# A nanobody against a Fusarium chromo domain-containing protein

The target is a chromo domain-containing protein from the Fusarium sambucinum species complex.

Target sequence: MANRNHTAYFYEPGQGPRPYMPFAGSNDSDVEIISHCINRTDCTVEMWVTWCNGSQTMLCSEYDVQTVKPNKVYEYWRNLGGRFSTTGLSMYHVFDIIDECRSKYHVRWTGYDEDEATWESKVKIKRICPRAVLDWRYCKRETVSTLTNVV

Starting nanobody, numbered sequentially along the chain: QVQLVESGGSLVQPGGSLRLSCAASGRTINSYWMGWFRQAPGKEREFVAAIVPGSDYANYADSAKGRFTLSRDNTKNTVYLQMNSLKPDDTAVYYCAASELNYLPTYPEDYAYWGQGTQVTVSS

Predicted structure:
Amino acid sequence: MANRNHTAYFYEPGQGPRPYMPFAGSNDSDVEIISHCINRTDCTVEMWVTWCNGSQTMLCSEYDVQTVKPNKVYEYWRNLGGRFSTTGLSMYHVFDIIDECRSKYHVRWTGYDEDEATWESKVKIKRICPRAVLDWRYCKRETVSTLTNVV
Amino acid sequence: QVQLVESGGSLVQPGGSLRLSCAASGRTINSYWMGWFRQAPGKEREFVAAIVPGSDYANYADSAKGRFTLSRDNTKNTVYLQMNSLKPDDTAVYYCAASELNYLPTYPEDYAYWGQGTQVTVSS
Repeated sequence: MANRNHTAYFYEPGQGPRPYMPFAGSNDSDVEIISHCINRTDCTVEMWVTWCNGSQTMLCSEYDVQTVKPNKVYEYWRNLGGRFSTTGLSMYHVFDIIDECRSKYHVRWTGYDEDEATWESKVKIKRICPRAVLDWRYCKRETVSTLTNVV
Repeated sequence: QVQLVESGGSLVQPGGSLRLSCAASGRTINSYWMGWFRQAPGKEREFVAAIVPGSDYANYADSAKGRFTLSRDNTKNTVYLQMNSLKPDDTAVYYCAASELNYLPTYPEDYAYWGQGTQVTVSS
């Protein structure tokens, strides 16, 4: 039985072994978001994405599409008149952390660009999205490592 | 759970047009890939077109691009395949099918539900 909850993978006959978005390597001009599905239970969005001159199509979470084609996500909502006005969703999901100060993280939200980012307490973000905190710590560690490495 | 019934197959002259219909019952088609396949005598069932769940966007096989248009009417729970500029090579039994995959299903085994088929014959 096909796993209908499965994130679409880079294609091979049958399901691939890991999540993959084949359109990540495509030029932005070859990638289009054509429609979306709203899950009102958890306030998330999935997007139907086409690429290869429209010959390829897959369903991806909004979060995943934003990781590889962020400007396409922002443009899609802009063209529809805004994410909130289109979806009615008022519960927001953390996309990533883009800065920090002593007690707060600067948080980008899924479906929204950096201009809409807000400063949130670190206690709150560590509770609701520990993944974003771990990714932020890794990103900072990687930046320091890159600056100190001599090849 | 989803029952599909095709109609509209006919004998038509080369260059003619024909519209196939696929009426669904049991469940709304809006959440499914709705696709058309065709099978000519002695050949395997081949992909023609499929429409993306929840949208008007459709994908076409190379042989259908520019000549065939797939559309959906959710109020009638029906999909239509408008076939223009028909050629003798388009002669086949056309099958409607439905799939819940989260990527474009172009193989017959990707589809869980099938109609009985409708014959299209293009000859002078």

Every structure and binding effect described here is predicted by computation, not measured.

## Contacts along the target's strands

The starting nanobody is our first template, the best design so far against which a variant is judged. We begin with W to F at position 33 in CDR1 and N to I at position 102 in CDR3. The binder's W33 packs against target W48 and T57, while N102 rests on target L59 and hydrogen-bonds with it backbone to backbone. As a result of these changes, predicted affinity decreases. I102 keeps the L59 contacts, but F33 reaches only W48, and binder V52 now touches T57. The smaller ring may cover the strands less well, though either change could be responsible.

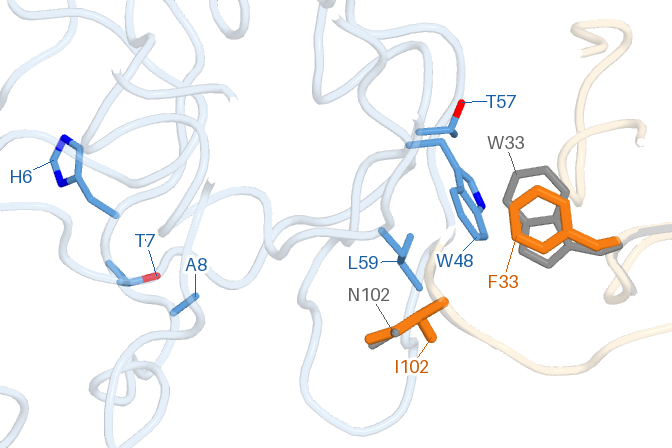
W to F at 33 and N to I at 102 near target W48, T57 and L59, with old side chains gray, new ones orange and target residues blue. Here and below, any dashes link polar atoms that lie close in one sampled model; some don't hold up in repeat predictions, and the text doesn't count them.

Next come P to L at position 53 in CDR2 and L to Y at position 104 in CDR3. The binder's P53 lies against target W48, and the backbone of L104 bonds to that of target T57. Versus the template, this variant is probably a much weaker binder. The prediction settles on no reliable pose. Losing proline's rigidity or crowding position 104 could each be to blame.

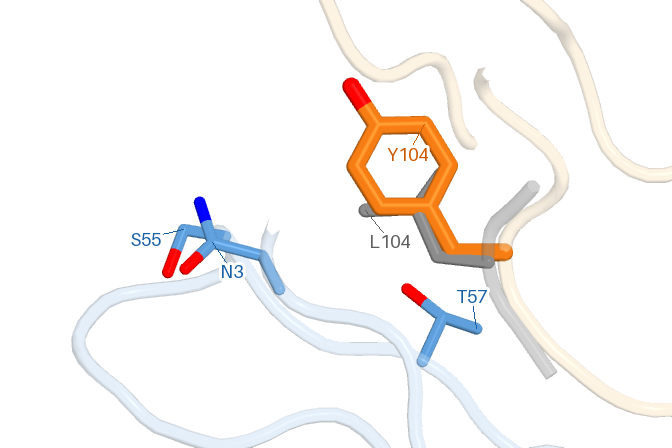
L to Y at position 104, with target N3, S55 and T57.

Now take V to F at position 52 in CDR2 and N to F at position 102. The binder's V52 sits against target I34 and W48, and N102 against target L59. Given these changes, the variant is expected to fall far short of the template in binding. Its placement is uncertain, and one possibility is that a phenyl ring cannot fit the space valine fills.

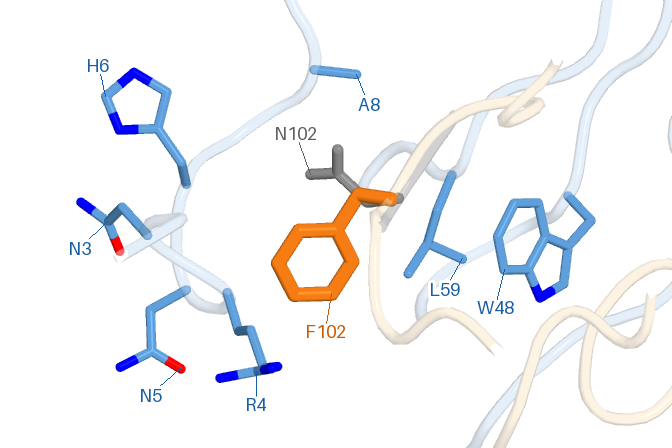
N to F at position 102, overlaid on the template's pose, with target H6, W48 and L59.

## The CDR3 and CDR1 loops

The next change is E to D at position 100, a CDR3 residue with no lasting target contact. It has a roughly neutral influence on predicted binding. D100 makes no steady contact either, so shortening the side chain while keeping its charge presumably matters little. The template stays.

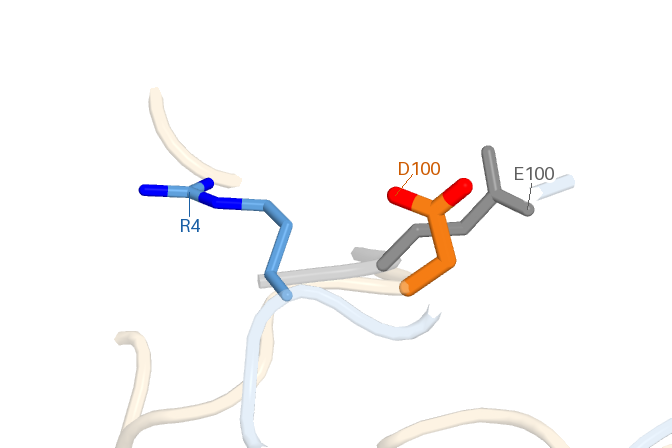
E to D at position 100, with target R4.

Another variant combines N to R at position 102 with Y to V at position 107, both in CDR3. The binder's N102 holds target L59, whereas Y107 has no steady partner on the target. With these changes, computed affinity increases, and the variant becomes the template. R102 keeps the L59 contacts and adds a salt bridge to target E46. V107 stays out of steady contact, and binder N59 loses a hydrogen bond to target T57. The charge pair is the likeliest source of the gain, although the changes arrive together.

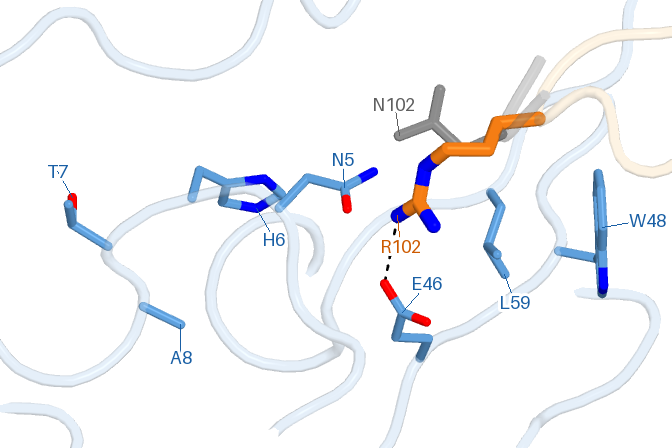
N to R at position 102, with target E46, W48 and L59.

Back in CDR1, consider W to M at position 33, where the binder's tryptophan spans target W48 and T57. This variant is probably a far weaker binder than the template. M33 touches W48 but not T57. Since this is the only change, we can infer that a flexible, greasy chain is a poor substitute for the broad, flat ring.

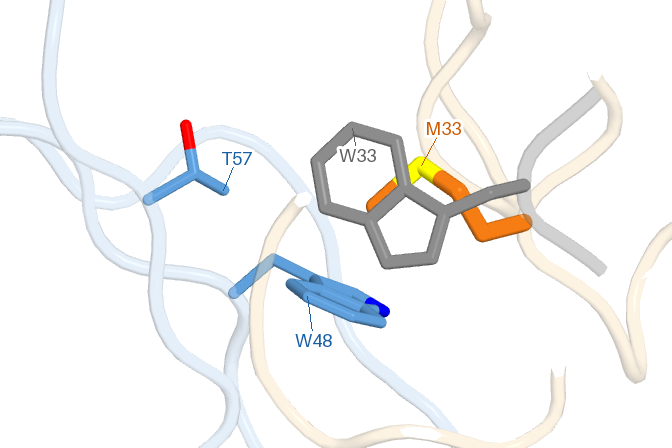
W to M at position 33, with target W48 and T57.

Then comes R to L at position 102, where the binder's arginine pairs with target E46 and contacts target L59. The variant is expected to fall short of the template in binding. L102 preserves the L59 contacts and also packs on target H6, but the salt bridge is gone. This suggests that the charge pair is worth more than the extra packing.

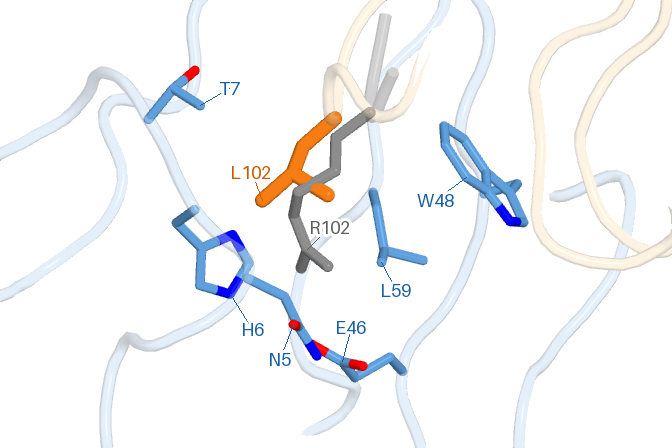
R to L at position 102, with target H6, E46 and L59.

## The target's turn and neighboring strands

The following variant has S to R at position 55 in CDR2 and L to Q at position 104. The binder's S55 only grazes target I34 and S35, and L104 makes its backbone bond to target T57. Together, the changes strongly disfavor predicted binding. Yet R55 packs on I34 and S35 and hydrogen-bonds to the I34 backbone, while Q104 keeps the backbone bond and adds a hydrogen bond to T57. Binder N59, however, lets go of the backbone of target G54. That loss, or the cost of taking polar groups out of water, may outweigh the additions. More contacts need not mean a better interface.

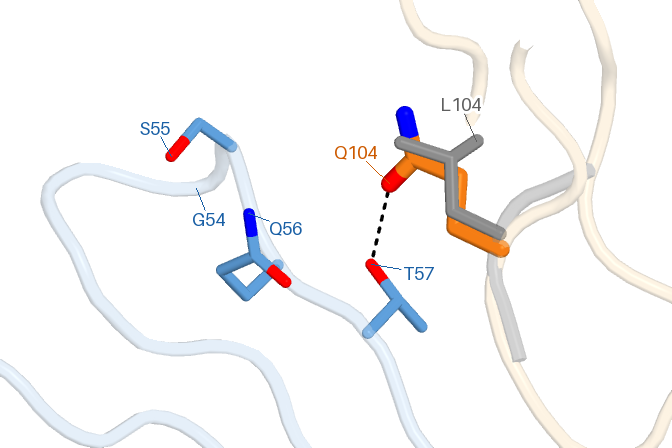
L to Q at position 104, with target G54, S55, Q56 and T57.

Within CDR2, we next see Y to L at position 57 and N to A at position 59. The binder's Y57 packs on target I34 and T50, and both Y57 and N59 hydrogen-bond to the backbone of target G54, in the turn. As a result of these changes, predicted affinity drops sharply. No dependable pose emerges. Neither new side chain can form a hydrogen bond, which plausibly leaves the turn unanchored.

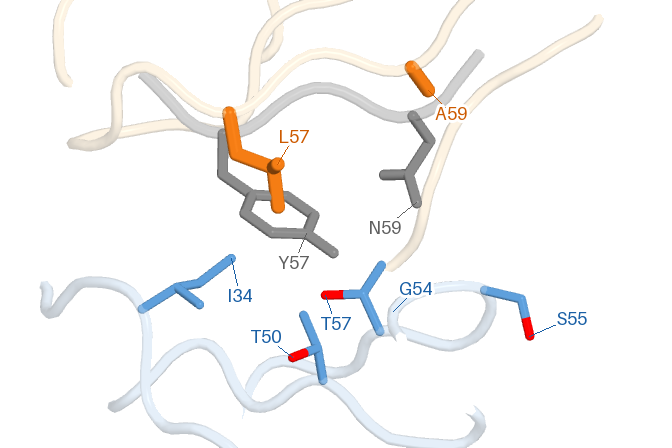
Y to L at 57 and N to A at 59, with target I34, T50 and G54.

Now comes W to K at position 33, again replacing the binder's ring over target W48 and T57. Versus the template, this is probably a much weaker binder. The model cannot place it with confidence. Lysine, like methionine, lacks a flat face, and it also brings a charge to a largely nonpolar patch.

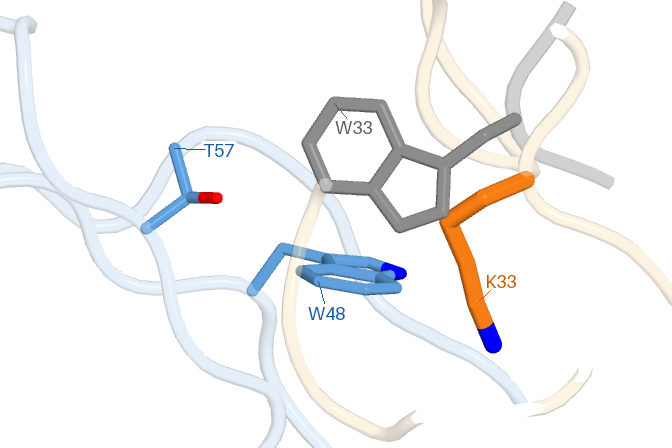
W to K at position 33, with target W48 and T57.

The next pair is P to G at position 53 and Y to K at position 57. In this template, binder P53 packs on target W48 and bonds through its backbone to target S35, while Y57 contacts target I34, T50 and G54. The variant is expected to bind far less well than the template. Its pose is unresolved. Glycine may loosen the loop and lysine removes an aromatic surface, but their effects cannot be separated.

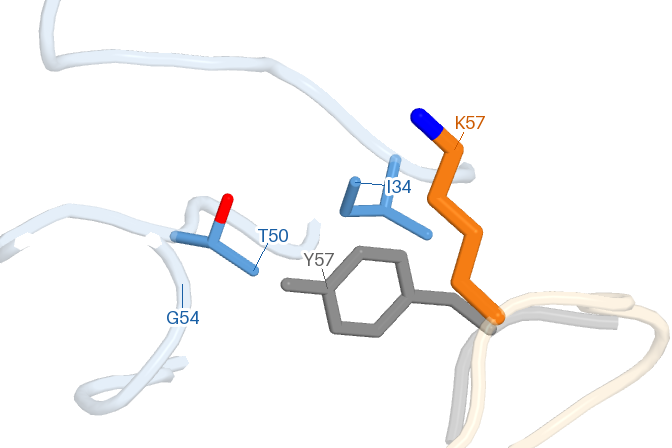
Y to K at position 57, overlaid on the template's pose, with target I34, T50 and G54.

## Around the target's W48

Consider V to T at position 52 with L to A at position 101 in CDR3. The binder's V52 now packs on target I34, W48 and T57, and L101 just brushes W48. These changes favor predicted binding, and both enter the template. T52 keeps I34 and W48 but loses T57, while A101 still only skims W48. The contacts do not explain the gain, and neither change can take sole credit.

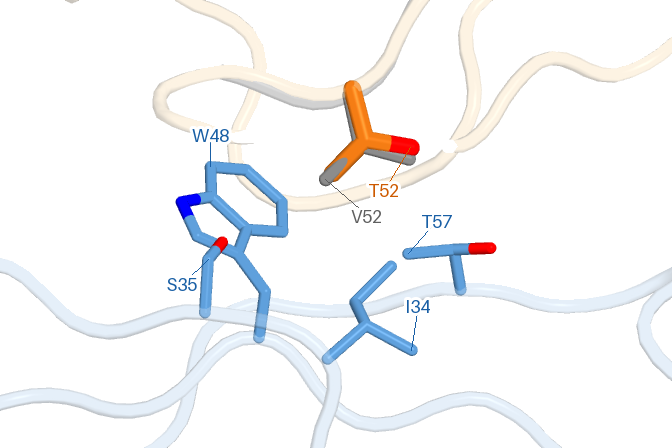
V to T at position 52, with target I34, S35, W48 and T57.

Next are P to H at position 53 and Y to L at position 57. The binder's P53 engages target S35 and W48, and Y57 lies across target I34, T50 and G54, bonding to the G54 backbone. With these changes, computed affinity falls steeply. No convincing arrangement is found, as with the earlier replacements at either position. Proline's shape and tyrosine's ring and hydroxyl may both matter, though neither is tested alone.

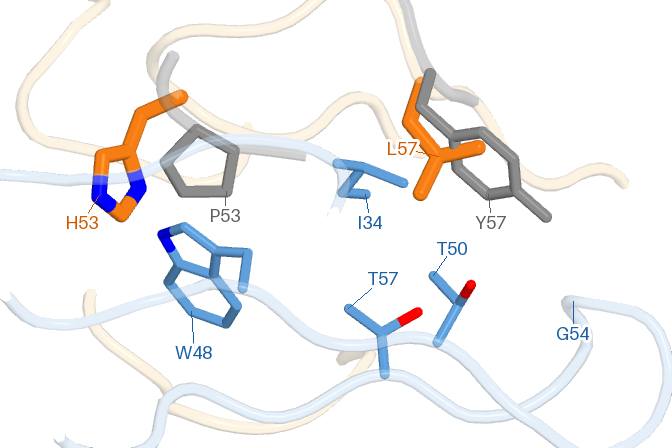
P to H at 53 and Y to L at 57, overlaid on the template's pose, with target I34, W48, T50 and G54.

Another variant pairs W to F at position 33 with R to N at position 102. The binder's W33 covers target W48 and T57, and R102 engages target E46 and L59. Versus the template, this is probably the weaker binder. F33 loses T57, and N102 keeps L59 but gives up the salt bridge. Both losses echo earlier variants, and both may contribute.

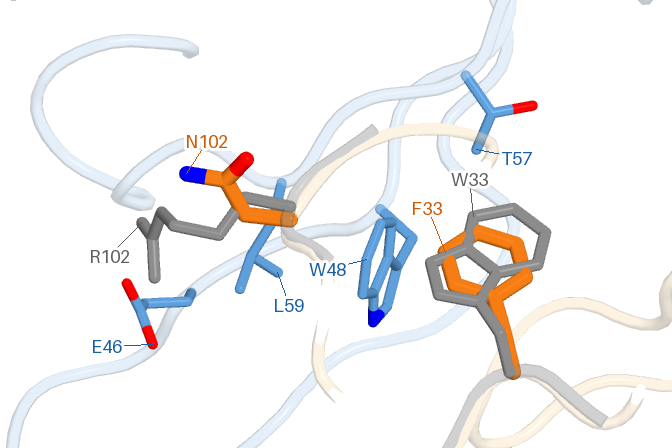
W to F at 33 and R to N at 102, with target E46, W48, T57 and L59.

Now take G to Y at position 54 in CDR2, where the binder's glycine makes only glancing contact with target S35. Given this change, the variant is expected to surpass the template in binding, and it is carried forward. Y54 packs on target C37. The ring probably extends the interface onto strand surface that glycine, lacking a side chain, cannot reach.

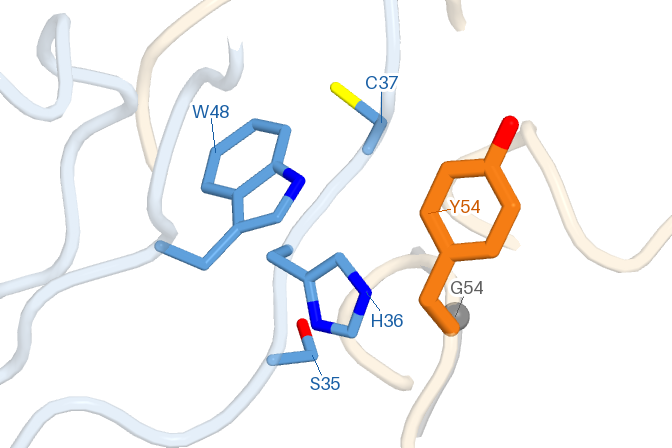
G to Y at position 54, with target S35, H36, C37 and W48.

## The whole interface

That last variant is the best overall. It carries T52, Y54, A101, R102 and V107, has a confidently modelled interface, and is predicted to bind far better than the starting nanobody.

Final sequence: QVQLVESGGSLVQPGGSLRLSCAASGRTINSYWMGWFRQAPGKEREFVAAITPYSDYANYADSAKGRFTLSRDNTKNTVYLQMNSLKPDDTAVYYCAASEARYLPTVPEDYAYWGQGTQVTVSS

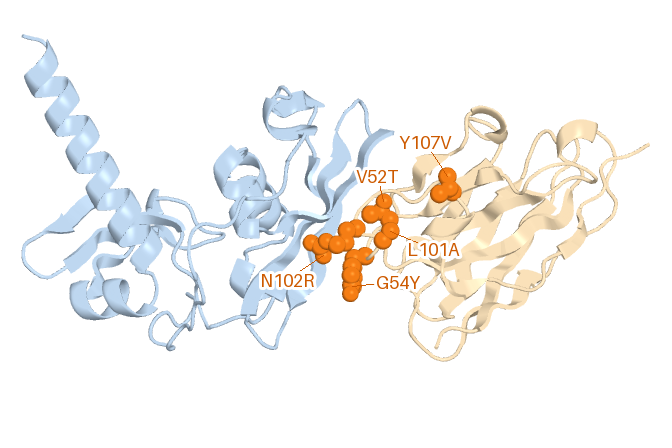
The final complex, with the target pale blue, the binder pale orange and side chains that differ from the start as orange spheres.

The predictions favor a binder that surrounds target W48 with a broad tryptophan at 33, a compact residue such as threonine at 52, and proline at 53. They favor tyrosine at 54 to reach target C37, with Y57 and N59 holding the target's turn at G54. In CDR3, they favor backbone bonds from 102 and 104 to target L59 and T57, with arginine at 102 to pair with target E46. Leucine is the safest choice at 104, while position 100 accepts either acidic residue.

The predictions argue most directly against methionine or lysine at 33 and leucine at 102. On evidence from paired changes only, they also discourage phenylalanine at 33 or 52, arginine at 55, and replacing P53, Y57, N59 or L104.